Q: The target is a DUF6894 domain-containing protein from Alphaproteobacteria: MPRYFFTVQGDPEPDREGNEIPDLALAKCEAVKMAGHLICDAASTFWDTQQFTMSVTNEAGLTLFTLEFLGLEAPSIMNWPGSTR

The starting nanobody, numbered sequentially, is: QVQLVESGGGLVQTGGSLRLSCAASGRTKYVRAVGWFRQAPGKEREFVSSIDLYDNETFYANSVKGRFTISRDNAKNTVYLQMNSLKAEDTAVYYCAADKSFYYSGSNEDYYSYWGQGTQVTVSS

A: Every structure and binding outcome here is computed, not measured.

Q: The first mutant is Y54→S/S101→T/Y114→K. The nanobody's Y54 rests against target H37, its S101 grazes target N19, and its Y114 packs and hydrogen-bonds with target E17. What happens?

A: It is a much poorer predicted binder than the start, with no reliable pose. Losing both aromatic contacts may outweigh any attraction between lysine and the target's glutamate.

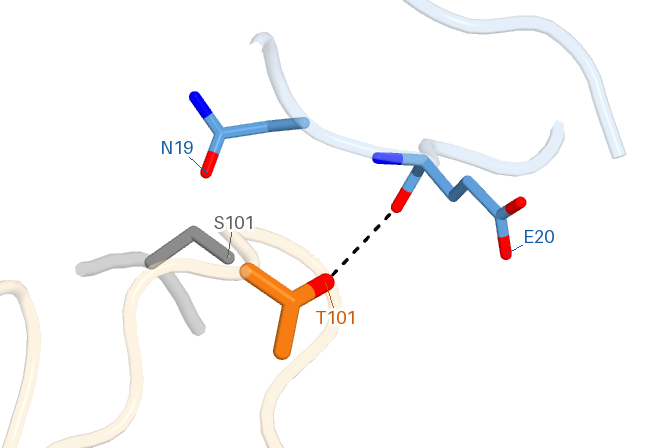
S101→T near target N19 and E20, with the old side chain gray, the new one orange and target residues blue. Only one of the repeated predictions is pictured each time, with dashes for its possible hydrogen bonds; only those that persist from model to model count as bonds in the text.

Q: What about Y30→R/L53→F? In CDR1, Y30 lies against target V8, D11, M34 and L38 and hydrogen-bonds to that aspartate. In CDR2, L53 brushes target H37.

A: The calculation disfavors it, and the binding mode is uncertain. Arginine could pair with target D11, but its charge probably suits the otherwise nonpolar patch poorly. The phenylalanine may also contribute.

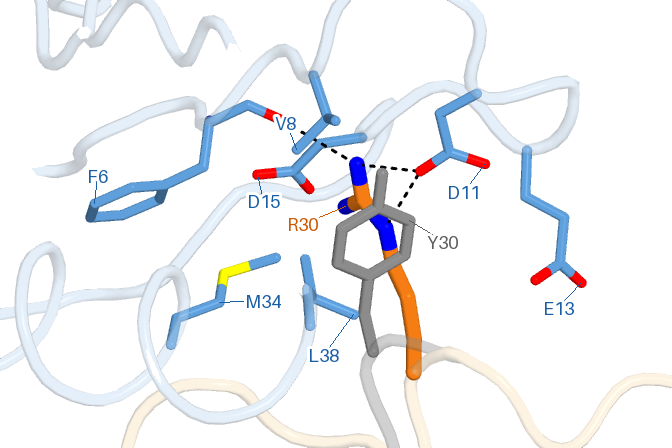
Y30→R with target V8, D11, M34 and L38.

Q: Y30→R/K100→T/Y114→R replaces both tyrosines at the target's D11 and E17. It also changes K100 in CDR3, which salt-bridges to target E17, hydrogen-bonds to the target's G18 backbone and sits near the like-charged target R3.

A: This is far inferior to the start by the score, and no dependable complex emerges. Threonine would ease any repulsion but surrender the salt bridge, and two arginines apparently do not compensate.

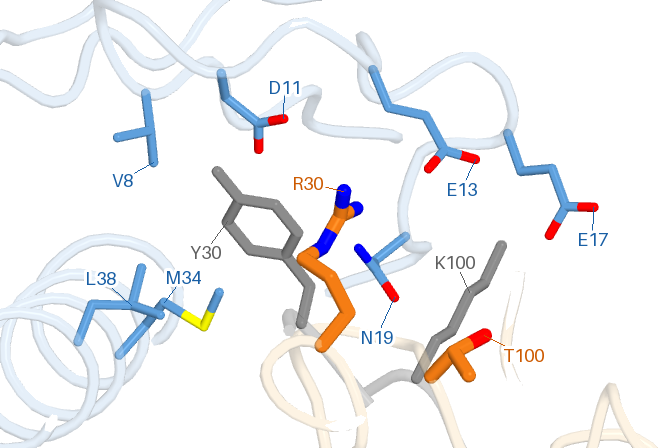
Y30→R and K100→T with target D11, E17, N19 and M34.

Q: Next is R27→W/Y54→P. Y54 touches target H37. R27, in CDR1, salt-bridges to target D15, packs along target E13 through D15, and hydrogen-bonds to the target backbone at F6 and E13.

A: The pair is predicted to impair binding severely, leaving the placement unresolved. Tryptophan cannot reproduce arginine's charge or multiple hydrogen bonds, and proline may distort CDR2.

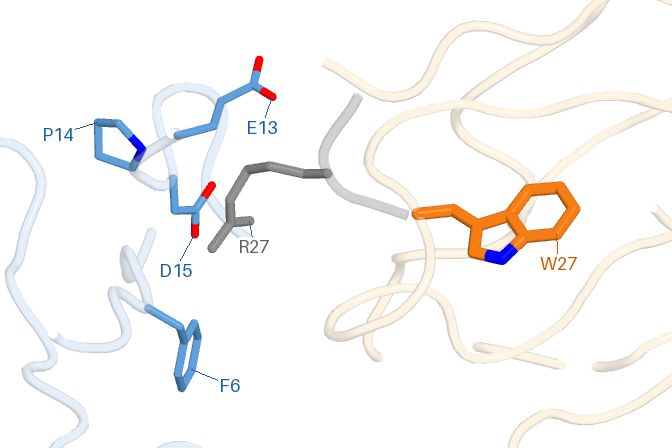
R27→W, laid onto the earlier pose, with target F6, E13, P14 and D15.

Q: And G26→Y/K29→R? G26 has no lasting contact, while K29 forms a salt bridge with target D11 and leans on target L38.

A: It is computed to be unfavorable, without a trustworthy pose. The charge is preserved, so arginine's shape or the loss of a flexible glycine might be responsible.

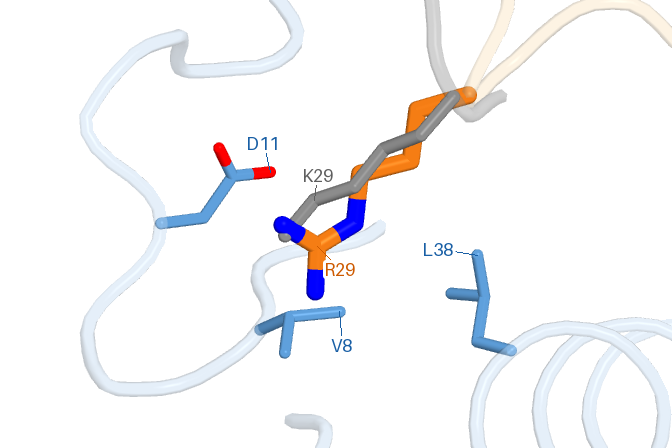
K29→R with target V8, D11 and L38.

Q: Y30→R/Y114→D changes the tyrosine on the target's nonpolar patch and the one against target E17. How does it fare?

A: It is strongly disfavored by the calculation, which cannot settle on an arrangement. Aspartate would put negative charge beside a glutamate, plausibly compounding the lost packing.

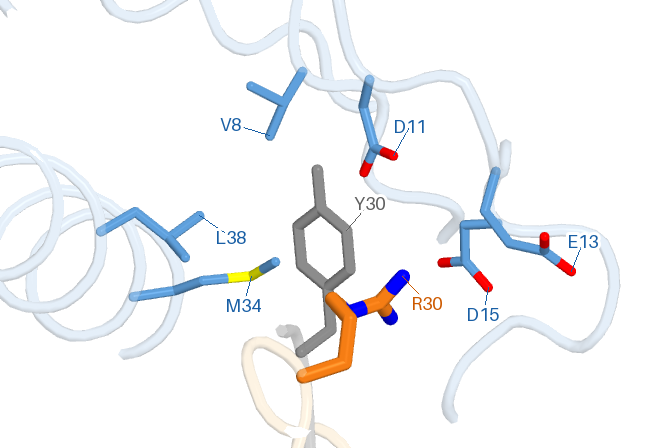
Y30→R with target V8, D11, M34 and L38.

Q: Consider Y30→H/L53→W/K100→S. The old residues meet the target's nonpolar patch, the edge of its H37, and its E17 and G18, respectively.

A: The mutant is a poorer predicted binder, and its pose is doubtful. Histidine offers less nonpolar surface than tyrosine, and serine cannot form a salt bridge. Tryptophan's share is unknown.

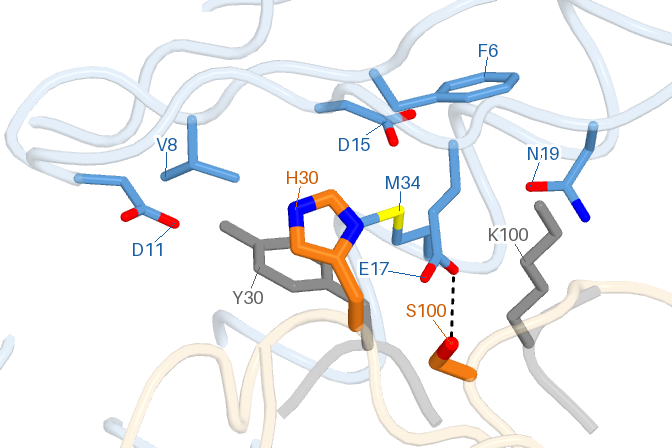
Y30→H and K100→S with target V8, D11, E17 and M34.

Q: What if those same residues, with the same contacts, become Y30→F/L53→T/K100→Y?

A: That is computed to be highly unfavorable, again with no convincing placement. Phenylalanine keeps the ring but lacks a hydroxyl for target D11, and tyrosine lacks a charge for target E17. Both losses could matter.

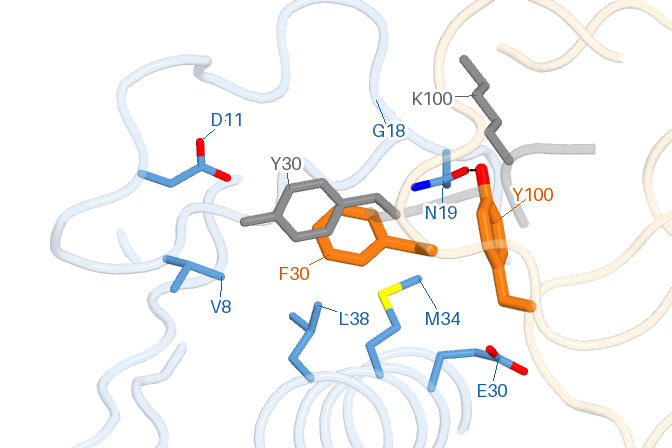
Y30→F and K100→Y with target D11, G18, N19 and M34.

Q: S101→L/F102→S/Y103→H lies within CDR3. S101 grazes target N19, F102 packs against target I21, L26 and E30, and Y103 has no stable partner.

A: This is predicted to improve binding and becomes the best design so far. L101 packs against target N19 and I21, S102 hydrogen-bonds to target E30, and H103 stays free. Leucine seems to take over some nonpolar packing while serine satisfies the acid, though their effects are not separated.

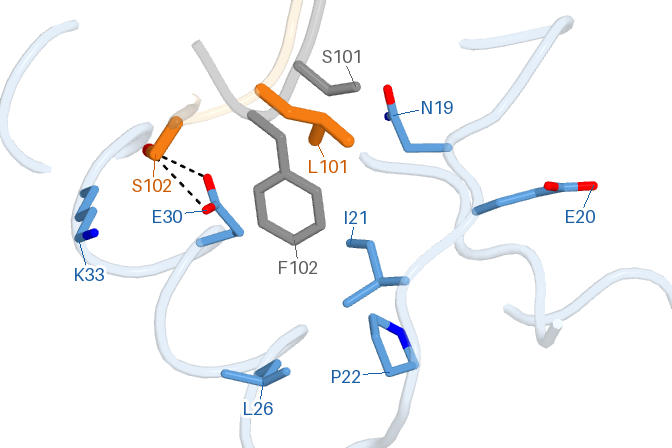
F102→S and S101→L with target N19, I21, L26 and E30.

Q: Building on that, what does E57→D/Y104→R/S113→H do? None of the old residues consistently touches the target.

A: It is about level by the score and is not kept. The new side chains make no steady contacts either, which probably explains the indifference.

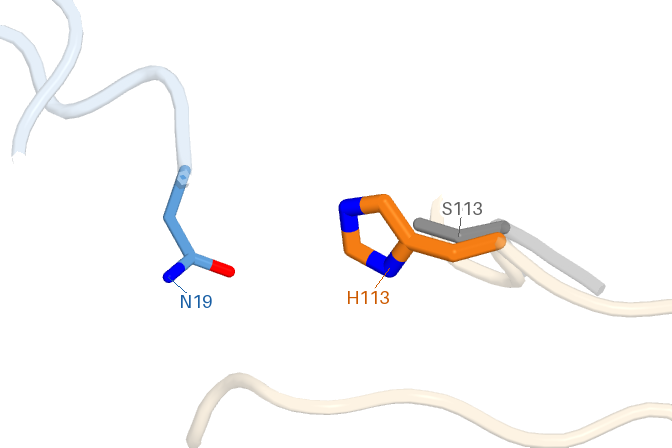
S113→H with target N19.

Q: Now take Y30→L/S102→R/Y114→W. Y30 covers the target's nonpolar patch and bonds to its D11, S102 bonds to target E30, and Y114 packs and bonds with target E17.

A: Predicted binding is essentially unchanged, so the best design so far stands. L30 and R102 have no steady contacts, while W114 preserves both interactions with target E17. The nanobody's Q1 loses several contacts with target R16 and E17, but R27 gains a salt bridge to target D11, and K29 one to target D41. These may offset the losses, so Y30 is not indispensable in every setting.

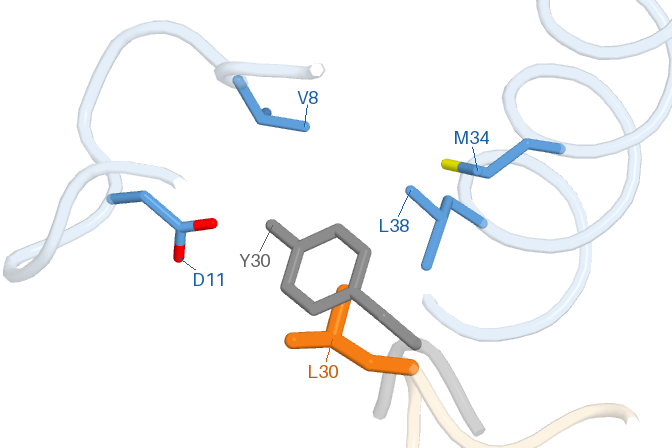
Y30→L with target V8, D11, M34 and L38.

Q: How about D99→I/H103→F, at CDR3 positions without lasting target contacts?

A: The calculation favors it, and both replacements are carried forward. I99 makes no steady contact, F103 only skims target E30, and Y54 loses a contact with target M34. The contacts do not explain the gain, although removing an acid might help against this acidic surface.

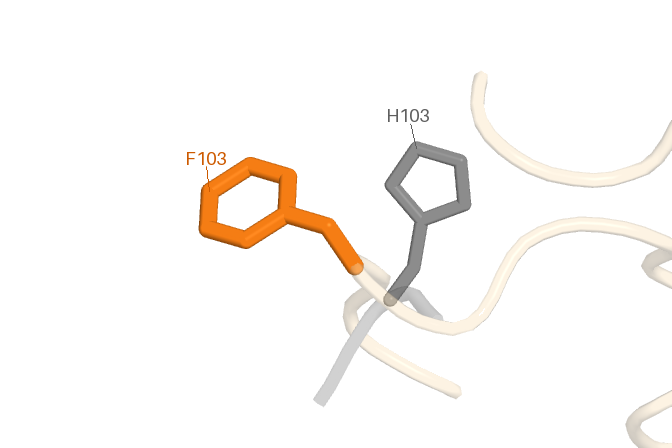
H103→F, with no target residue close enough to draw.

Q: Next comes Y30→L/K100→Y/S102→E. Y30 retains its usual contacts, K100 engages target E17, G18 and N19, and S102 bonds to target E30 through backbone and side chain.

A: It is far inferior by the score, with no credible pose. Since L30 is tolerated in another combination, suspicion falls on the lost lysine salt bridge and on placing glutamate beside target E30.

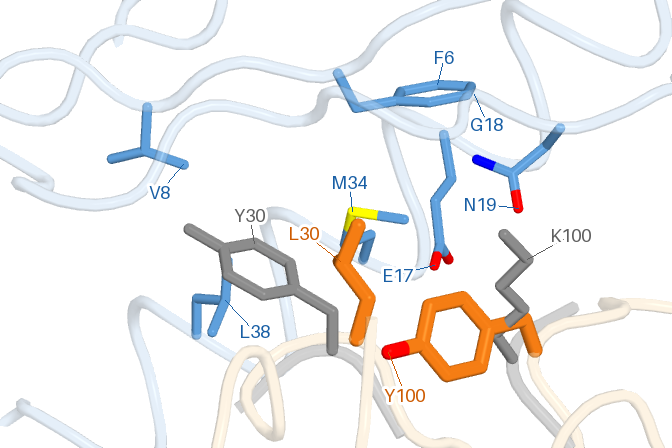
Y30→L and K100→Y, laid onto the earlier pose, with target V8, E17, N19 and M34.

Q: And G26→P/K29→G/Y30→F? G26 now brushes target E13, while K29 and Y30 both contact target D11 and L38.

A: This is predicted to impair binding greatly, and the complex is poorly defined. Both side-chain bonds to target D11 become impossible, and moving glycine and adding proline may reshape CDR1.

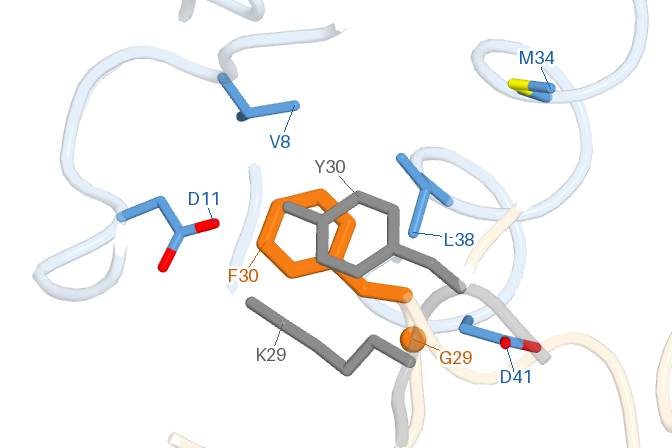
Y30→F and K29→G with target V8, D11, M34 and L38.

Q: R32→Y/D55→N/Y111→D changes a residue in each CDR, none in steady contact with the target. What follows?

A: It is a better predicted binder and becomes the best design so far. The new residues make no steady contacts either. Elsewhere, K100 trades packing on target N19 for a hydrogen bond, F103 packs against target I21, and R27 loses its bond to target F6. An indirect adjustment of the loops is plausible, but no single replacement can be credited.

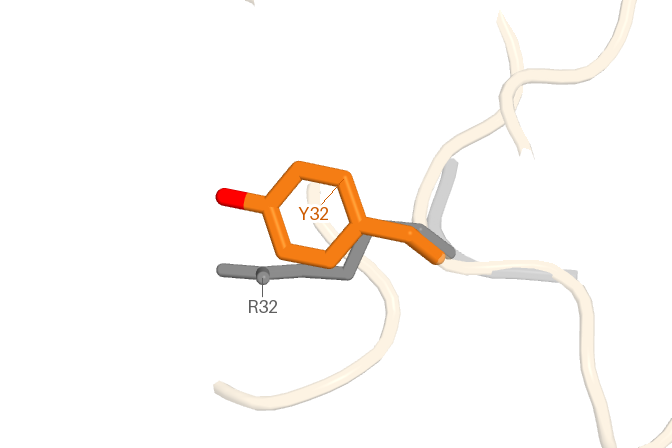
R32→Y, with no target residue close enough to draw.

Q: What of R27→S/Y104→V/Y114→F? R27 holds target E13 through D15, salt bridge included, Y104 grazes target E20, and Y114 packs and bonds with target E17.

A: The calculation disfavors it heavily. S27 bonds to the target's E13 and P14 backbone and touches its D15, but the salt bridge is gone. F114 packs without a hydrogen bond, and V104 loses contact. Y30 shifts from target L38 toward target P14. Losing polar bonds to two acids is the likely cost.

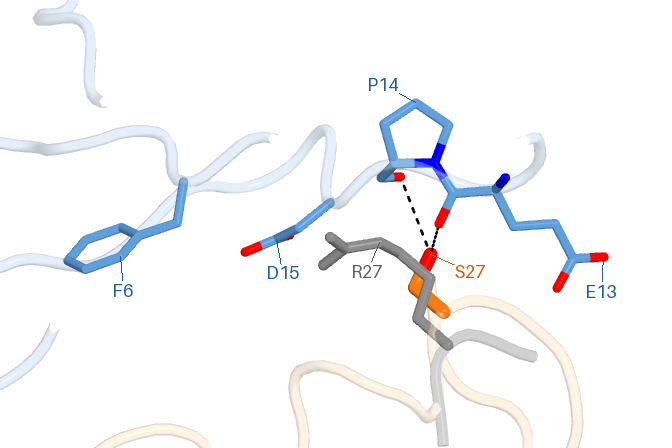
R27→S with target F6, E13, P14 and D15.

Q: Does A33→G/S107→R matter, given that neither nanobody residue has a regular target partner?

A: It is inferior by the score. Neither new residue finds a partner. Y32 gains a hydrogen bond to the target's M34 backbone, while K100 loses its bond to target N19. These shifts explain little, though glycine might loosen the base of CDR1.

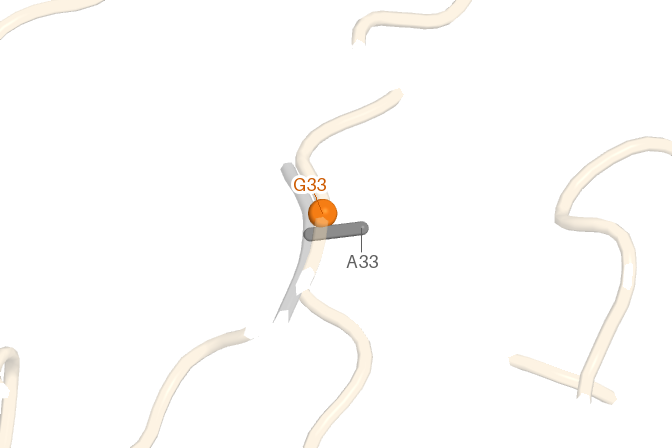
A33→G, with no target residue close enough to draw.

Q: Then there is Y30→M/K100→S/L101→I. Y30 sits on the target's nonpolar patch and D11, K100 bonds to target E17, G18 and N19, and L101 packs against target N19, I21 and E30.

A: It is a much poorer predicted binder, lacking a reliable pose. Methionine and isoleucine stay hydrophobic but change shape, while serine gives up the charge, probably weakening several anchors together.

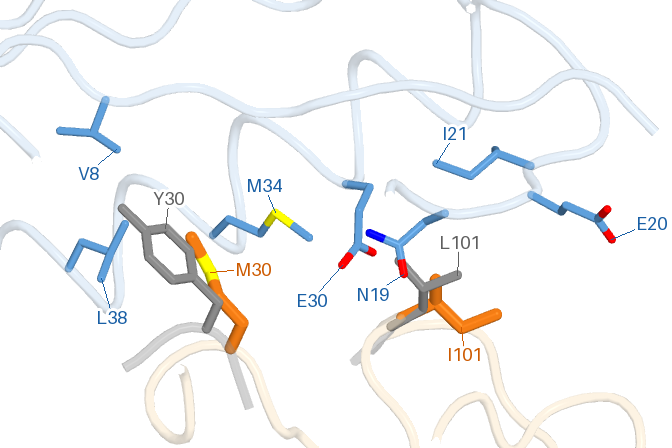
L101→I and Y30→M with target V8, N19, I21 and M34.

Q: Which design is best overall?

A: The one carrying R32→Y/D55→N/D99→I/S101→L/F102→S/Y103→F/Y111→D. It is far superior to the start by the score, with a confidently predicted interface: QVQLVESGGGLVQTGGSLRLSCAASGRTKYVYAVGWFRQAPGKEREFVSSIDLYNNETFYANSVKGRFTISRDNAKNTVYLQMNSLKAEDTAVYYCAAIKLSFYSGSNEDDYSYWGQGTQVTVSS

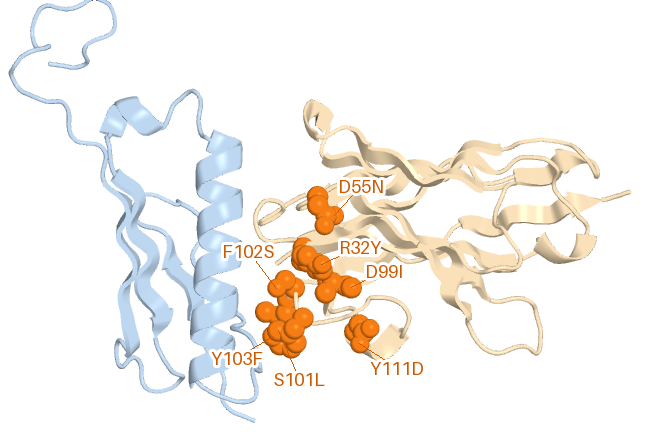
The final complex, with the target pale blue, the nanobody pale orange and side chains differing from the start as orange spheres.

Q: What does this target want from a binder?

A: The predictions favor positive charges and hydrogen-bond donors along its acidic loop: the nanobody's R27 for target D15, K29 for target D11, and K100 for target E17. At nanobody position 114, they favor an aromatic that can also donate a hydrogen bond, such as tyrosine or tryptophan. The nanobody's Q1, never replaced, bonds to that loop's backbone.

Nonpolar packing surrounds these bonds. Y30 covers target V8, M34 and L38 while bonding to target D11, and Y54 rests on target K33 and H37. In CDR3, the favored arrangement has hydrophobic L101 and F103 against target I21, with F103 also reaching target L26, and a small polar S102 between them bonding to target E30.

The predictions argue against stripping the basic residues, putting acids opposite target E17 or E30, or adding prolines at nanobody positions 26 or 54. Simply exchanging contact tyrosines for positive charges is disfavored too. Because the replacements all come in groups, these preferences remain inferences about individual positions.